The target is the ATP-dependent Clp protease adapter protein ClpS from Agrococcus.

Target sequence: MTADTAEVPELTATSLGGDWATILWDDPVTLRPYVVRVLMRRFGYTASRADELTAQAEREGRAAVAHGSREEQEMHVAALHADGLVATLEKVPA

Starting nanobody, numbered sequentially along the chain: QVQLVESGGGLVQAGGTLKLSCAASGSTSGIFLMAWYRQAPGKQRELVASIHKYGRTHYADSVKGRFTISKDNAENTLYLRMNSLKPEDTAVYYCKALVREGGVYYEYWGQGTQVTVSS

Predicted starting complex, target first:
């Protein structure tokens, strides 16, 4: 069993409805434990899954941390900005 | 507002080299990160490489070791040096800037430049 079910692994009915993703970008000045706590608090991830996403952002430059409606992801992006994190909105490819 | 203009695309034979440029103008002091993306016909747009304002770089696995991203801060120009080009690298290449303004991050895109690699 791997972590993973809270992100955009299934590009199905939600992608047909204009599915959007919240993208967390790597930021060298941000402490890793802080990012992990933010992901747990805002998205309900386990510590293990939040750590995996944080590590992915460091390794790959970015990670998708949520998906859903555009309006919902806009709110997530704004919340992450208020937490001092670098985030953008991205439309999930069809 | 940031404007991005790509250049340097063209036709090159496999194994060849190209250097793409992306000139940034406007309110460039807030640029946090710049990146190259590409989109081949019938494929999804994909991140190719990025460079953070602090100098950290990231590369897609498909280009690692062949492509080099760099930025001239004095000229506000992003570069992508592409070596050992393959037909699979054929795509429109787009420049992006992620700009911090008032605690919010905005994305700006260039118009793209075509790269065609013939075998």
């Amino acid at each position: 069993m791997t972590a993973d079910t809270a992100e955009v692994p299934e590009l199905t009915a939600t992608s047909l409805g204009g599915d959007w993703a919240t993208i967390l970008w790597d930021d060298p000045v941000t402490l890793r434990p802080y990012v992990v706590r933010v992901l747990m608090r805002r998205f309900g991830y386990t510590a293990s899954r939040a750590d995996e996403l944080t590590a992915q952002a460091e390794r790959e430059g970015r990670a998708a941390v949520a998906h859903g409606s555009r309006e919902e992801q806009e709110m997530h992006v704004a919340a992450l900005h208020a937490d001092g994190l670098v985030a953008t909105l991205e439309k999930v490819p069809a | 507002q940031v404007q991005l203009v790509e250049s340097g695309g063209g036709l090159v034979q496999a194994g060849g080299t190209l250097k793409l440029s992306c000139a940034a103008s406007g309110s460039t002091s807030g640029i946090f990160l710049m990146a190259w993306y590409r989109q081949a016909p019938g494929k999804q747009r994909e991140l190719v490489a990025s460079i953070h304002k602090y100098g950290r770089t990231h590369y897609a696995d498909s280009v690692k070791g062949r492509f080099t991203i760099s930025k001239d801060n004095a000229e506000n120009t992003l570069y992508l040096r592409m070596n050992s080009l393959k037909p699979e690298d054929t795509a429109v290449y787009y420049c992006k800037a992620l700009v911090r303004e008032g605690g919010v991050y905005y994305e700006y895109w260039g118009q793209g430049t075509q790269v065609t690699v013939s075998s």

All structures and binding effects described here are computed predictions, and none has been measured.

## Round 1: H52N and V104I

The binder's His52, in CDR2, packs against target Pro28, while its Val104, in CDR3, only grazes target His81. What happens with H52N and V104I together?

Result: The pair is predicted to boost binding greatly and becomes the working design. Asn52 brushes target Asp26 and Pro28, and Ile104 still only grazes His81. These light contacts do not explain the gain, and neither substitution can be credited alone.

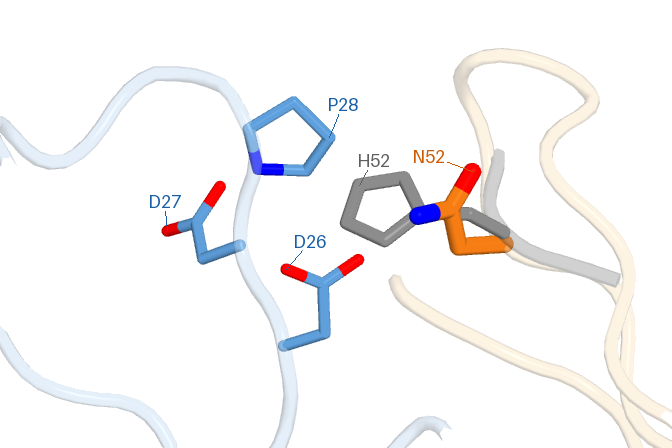
H52N beside target Asp26, Asp27 and Pro28, with the old side chain in gray, the new one in orange and target residues in blue. Dashes in these pictures mark polar contacts in a single prediction; the description keeps to bonds found in a majority of the models.

## Round 2: L33M and G103M

Leu33, in the binder's CDR1, rests on target Trp25, and Gly103, in CDR3, just reaches target His81. How do L33M and G103M fare?

Result: They are predicted to diminish binding and are dropped. Both methionines keep the earlier contacts, but the binder's framework Tyr37 loses a hydrogen bond to target Arg62. That loss may contribute, though either substitution could be responsible.

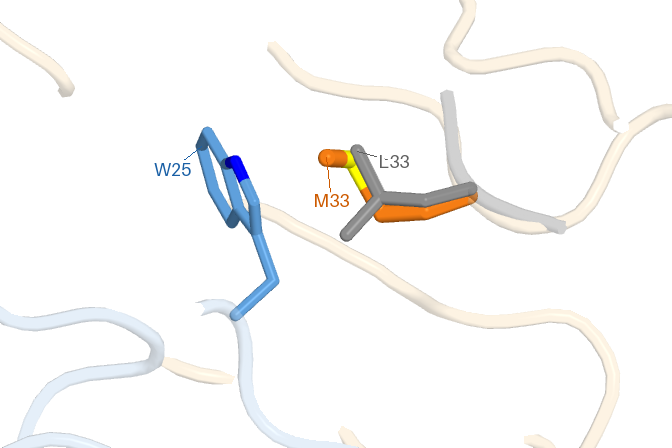
L33M beside target Trp25.

## Round 3: R56L

Arg56, in the binder's CDR2, forms a salt bridge with target Asp26 and packs against both Asp26 and Pro28. What does R56L do?

Result: Leucine is predicted to diminish binding, so arginine stays. Leu56 hardly reaches either target residue, and the binder's His58 loses its hydrogen bond to the backbone of target Glu58. A shorter, uncharged side chain cannot pair with aspartate, which probably accounts for some of the cost.

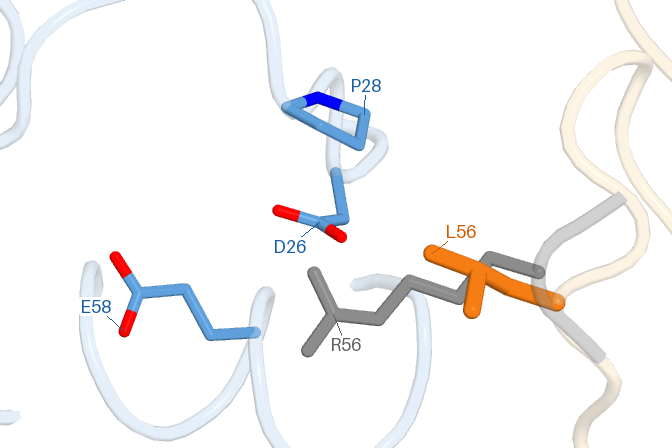
R56L with target Asp26, Pro28 and Glu58.

## Round 4: Y54K and L98M

The binder's Tyr54, in CDR2, lies against target Pro28 and Val29, and its Leu98, in CDR3, against target Trp25 and Thr88. What follows from combining Y54K and L98M?

Result: The combination is predicted to diminish binding sharply and is discarded. No reliable pose emerges, so there are no new contacts to read. Both substitutions alter nonpolar packing, and this round cannot separate their effects.

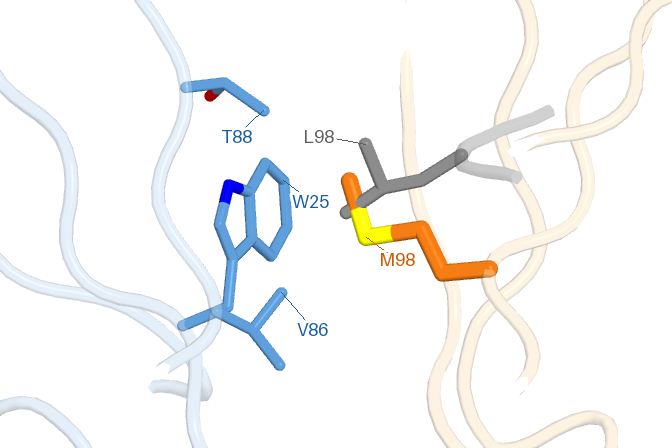
L98M with target Trp25, Val86 and Thr88.

## Round 5: H58N and Y105W

In the binder's CDR2, His58 hydrogen-bonds to the backbone of target Glu58 and packs against Glu60 and Gly61. Its CDR3 residue Tyr105 sits on target His81 and Val86. What is the effect of H58N with Y105W?

Result: Together they are predicted to diminish binding greatly, and the working design stands. Asn58 bonds to the backbone of target Arg59 and Glu60, while Trp105 keeps the tyrosine's partners. The binder's Tyr37 and Lys96 gain a hydrogen bond and a salt bridge, respectively, to target Glu90, but its Tyr54 loses target Val29. Added polar contacts evidently do not guarantee a better design.

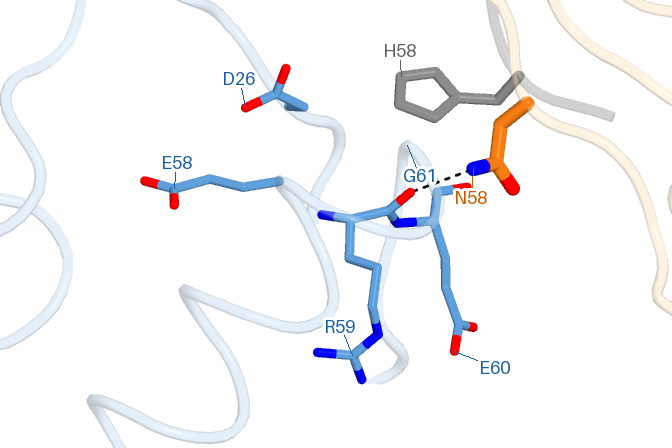
H58N with target Asp26 and Glu58 through Gly61.

## Round 6: H58N

The binder's His58 still bonds to the backbone of target Glu58 and touches Glu60 and Gly61. What does H58N do by itself?

Result: Alone, it is predicted to boost binding, and it joins the working design. Asn58 hydrogen-bonds to the backbone of target Arg59 and Glu60 while keeping the packing on Glu60 and Gly61. Its compact amide seems to suit this stretch of backbone better than a ring does. This points to Y105W, alone or in combination, as the problem in round 5.

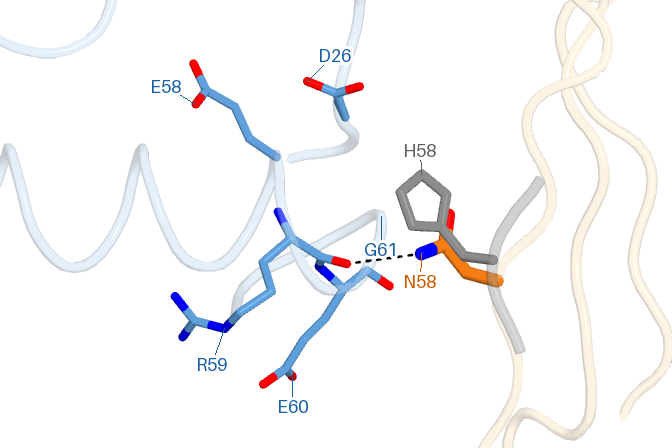
H58N beside target Asp26, Glu58, Arg59, Glu60 and Gly61.

## Round 7: F32L

Phe32, in the binder's CDR1, packs against target Asp27 and Val86. How does F32L, exchanging the ring for an aliphatic side chain, compare?

Result: F32L is predicted to diminish binding severely and is not kept. The complex cannot be modelled with confidence. Leucine is also hydrophobic, so the size or flatness of the ring may be what matters.

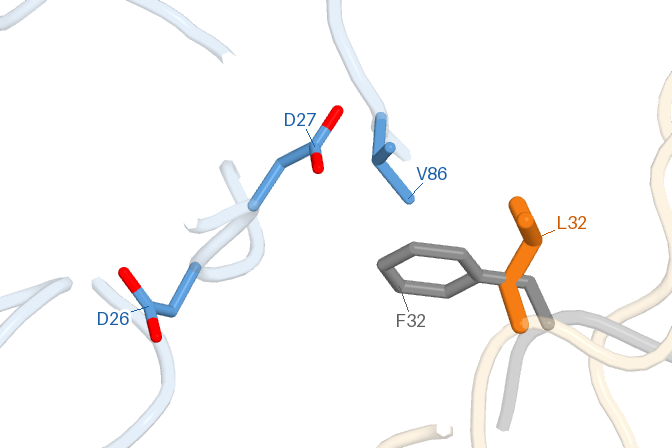
F32L with target Asp26, Asp27 and Val86.

## Round 8: L98S

The binder's Leu98 is in contact with target Trp25 and Thr88. What happens when L98S puts a small polar residue there?

Result: Serine is predicted to diminish binding greatly, and leucine remains. The binder adopts a different pose, with Ser98 only skimming target Glu60 and Gly61. Leucine's nonpolar contact with the tryptophan probably helps hold the original orientation.

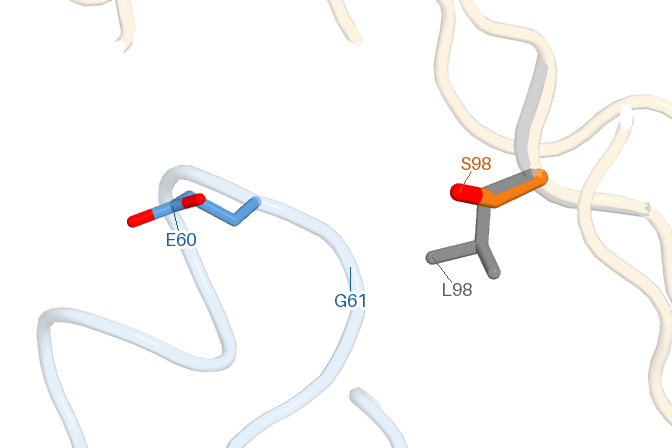
L98S near target Glu60 and Gly61, with the two designs superimposed.

## Round 9: Y105I

The binder's Tyr105 leans on target His81 and Val86. What difference does Y105I make?

Result: Binding is predicted to stay about the same, and the working design keeps tyrosine. Ile105 packs on the same two residues. The binder's Ile104 now packs on target His81 too, while its Lys96 comes near the like charge of target Arg62, and these effects may offset each other. An aromatic ring appears unnecessary here.

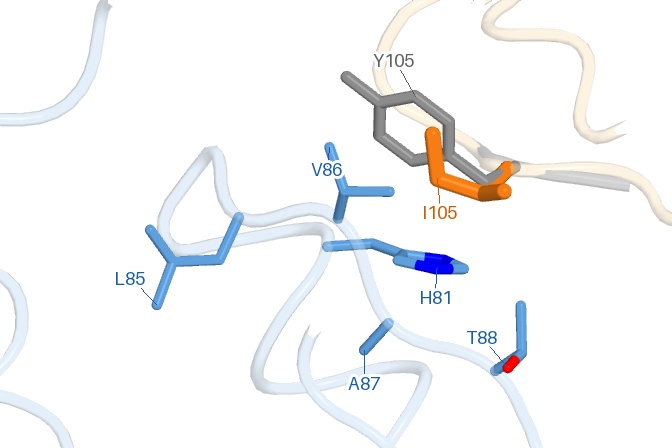
Y105I with target His81 and Leu85 through Thr88.

## Round 10: S50A and Y54F

In the binder's CDR2, Ser50 lightly touches target Trp25, and Tyr54 packs against target Pro28. S50A and Y54F each remove a hydroxyl group. What is the outcome?

Result: The two are predicted to diminish binding steeply and are set aside. They yield no trustworthy pose. Neither hydroxyl was hydrogen-bonded to the target, so the contacts do not explain the loss. One might support the shape of the binder's own loop.

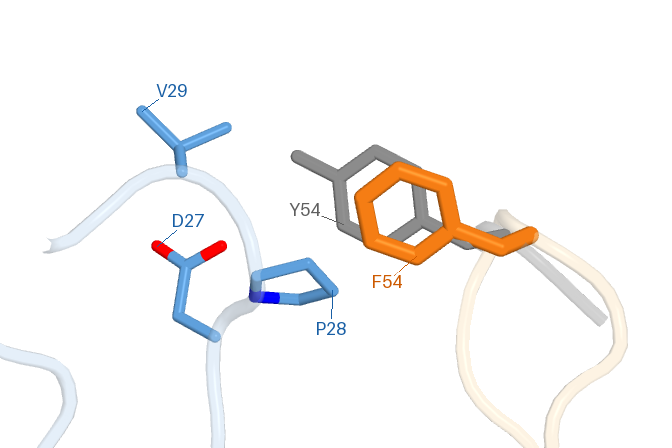
Y54F overlaid on the earlier design's pose, with target Asp27, Pro28 and Val29.

## Round 11: E107M

Glu107, in the binder's CDR3, packs against target Thr88 and lies near target Glu90, another negative charge. What comes of the neutral substitution E107M?

Result: It is predicted to diminish binding heavily, so glutamate is retained. Met107 still packs on Thr88 and the like-charge pairing is gone, leaving the drop unexplained by the contacts. An apparent repulsion is not always worth removing.

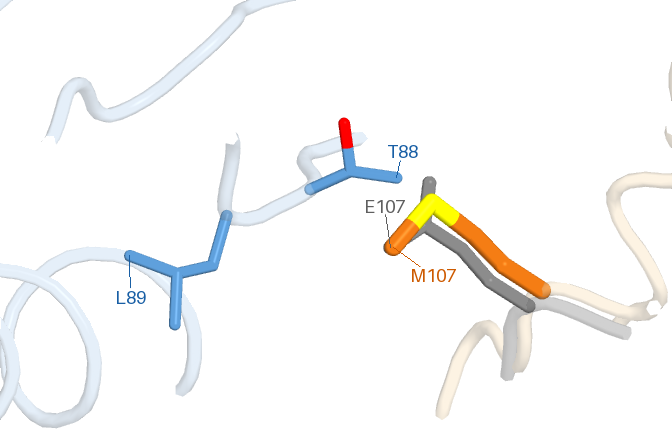
E107M beside target Thr88 and Leu89.

## Round 12: L98V and Y105L

The binder's Leu98 meets target Trp25 and Thr88, and its Tyr105 meets target His81 and Val86. How do the smaller nonpolar residues of L98V and Y105L perform?

Result: This pairing is predicted to diminish binding greatly and is not carried forward. No dependable pose is found. Since position 105 accepted isoleucine, valine's shorter reach at 98 is a plausible cause, but neither substitution is tested alone.

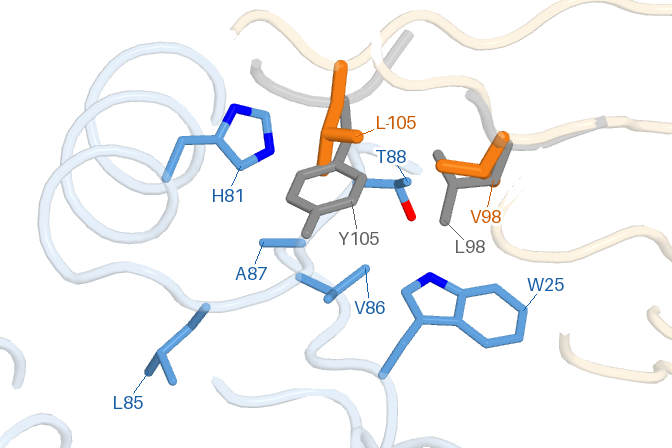
L98V and Y105L overlaid on the earlier design's pose, with target Trp25, His81 and Leu85 through Thr88.

## Round 13: F32V

The binder's Phe32 spans target Asp27 and Val86. What does the short, branched side chain of F32V bring?

Result: Like leucine, valine is predicted to diminish binding drastically, again without a credible pose. Phenylalanine stays. The two results suggest that smaller aliphatic residues cannot cover the surface that the ring does.

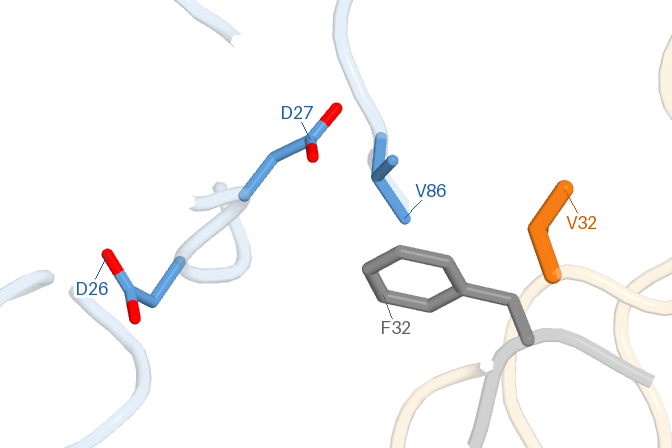
F32V with target Asp26, Asp27 and Val86.

## Round 14: Y54K

The binder's Tyr54 rests against target Pro28. What happens with Y54K as the only substitution?

Result: Lysine is predicted to diminish binding greatly and is rejected. The binder's placement becomes uncertain. Aromatic rings pack well on proline, and a flexible, charged chain is probably a poor stand-in. Y54K could therefore account for round 4, leaving the effect of L98M unknown.

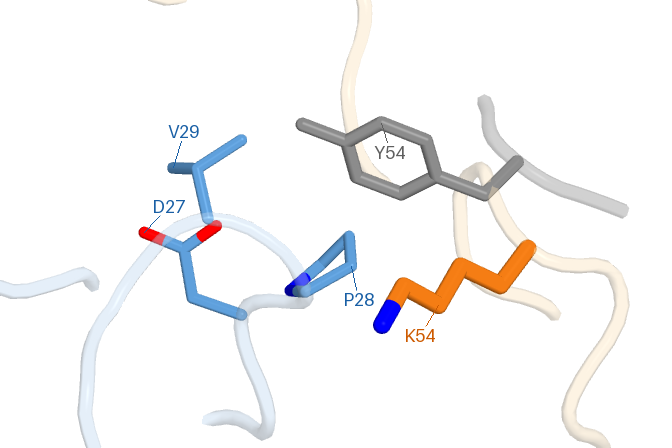
Y54K with target Asp27, Pro28 and Val29.

## Round 15: R56Y

In the working design, Arg56 makes a salt bridge with target Asp26 and a hydrogen bond to the backbone of target Glu58. How does R56Y fare?

Result: Tyrosine is predicted to diminish binding sharply, and arginine is kept. No convincing pose is obtained. Tyrosine lacks the positive charge, as leucine did, and its rigid ring may also fit poorly here.

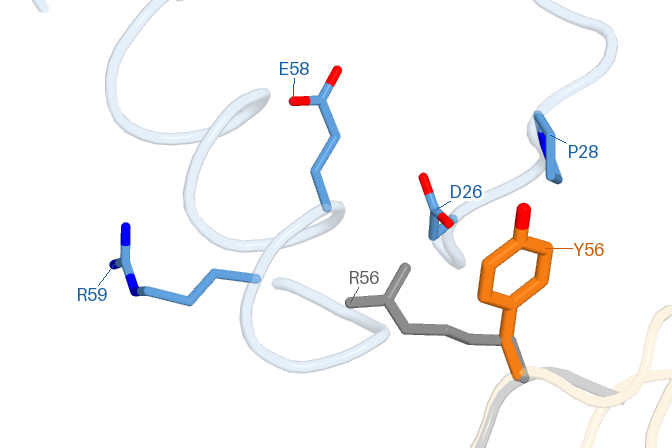
R56Y overlaid on the earlier design's pose, with target Asp26, Pro28, Glu58 and Arg59.

## Round 16: R56K and I104N

The binder's Arg56 engages target Asp26 and the Glu58 backbone, while its Ile104 grazes target His81. What do R56K and I104N do together?

Result: They are predicted to diminish binding, leaving the working design as it is. Lys56 keeps both the salt bridge and the hydrogen bond, and Asn104 still grazes His81. The contacts do not show whether losing arginine's broader charged tip or isoleucine's nonpolar surface is responsible.

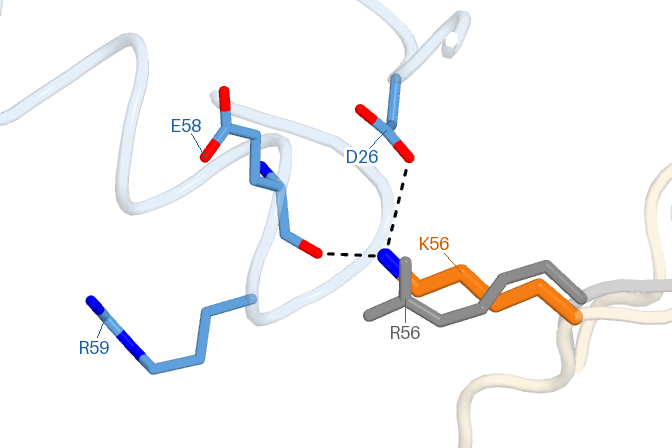
R56K with target Asp26, Glu58 and Arg59.

## What the predictions favor

The best design comes from round 6 and carries H52N, V104I and H58N. It has a confidently modelled interface and is predicted to bind much better than the starting nanobody.

Final sequence: QVQLVESGGGLVQAGGTLKLSCAASGSTSGIFLMAWYRQAPGKQRELVASINKYGRTNYADSVKGRFTISKDNAENTLYLRMNSLKPEDTAVYYCKALVREGGIYYEYWGQGTQVTVSS

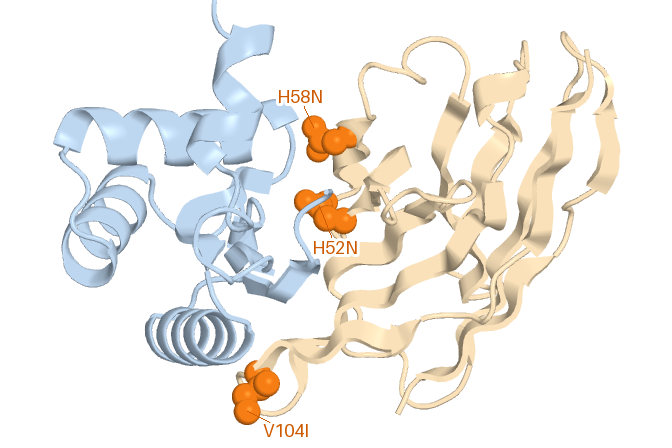
The whole final complex, with the target in pale blue, the binder in pale orange and side chains that differ from the start as orange spheres.

The predictions favor a binder with well-fitted nonpolar contacts: Phe32 against target Asp27 and Val86, Tyr54 against target Pro28, and Leu98 against target Trp25 and Thr88, with Leu33 also on Trp25. At binder position 105, tyrosine and isoleucine serve about equally against target His81 and Val86.

On the polar side, they favor the binder's Arg56 paired with target Asp26, and its Asn58 bonded to the backbone of target Arg59 and Glu60. The binder's Tyr37 adds hydrogen bonds to target Arg62 and Glu90. Its Asn52 and Ile104 are favored as a pair, and its Glu107 is worth keeping despite the nearby negative charge.

In the binder, the predictions argue against smaller aliphatic residues at 32, lysine at 54, leucine or tyrosine at 56, serine at 98, methionine at 107 and probably tryptophan at 105. Even removing the hydroxyls of Ser50 and Tyr54 together is predicted to be costly.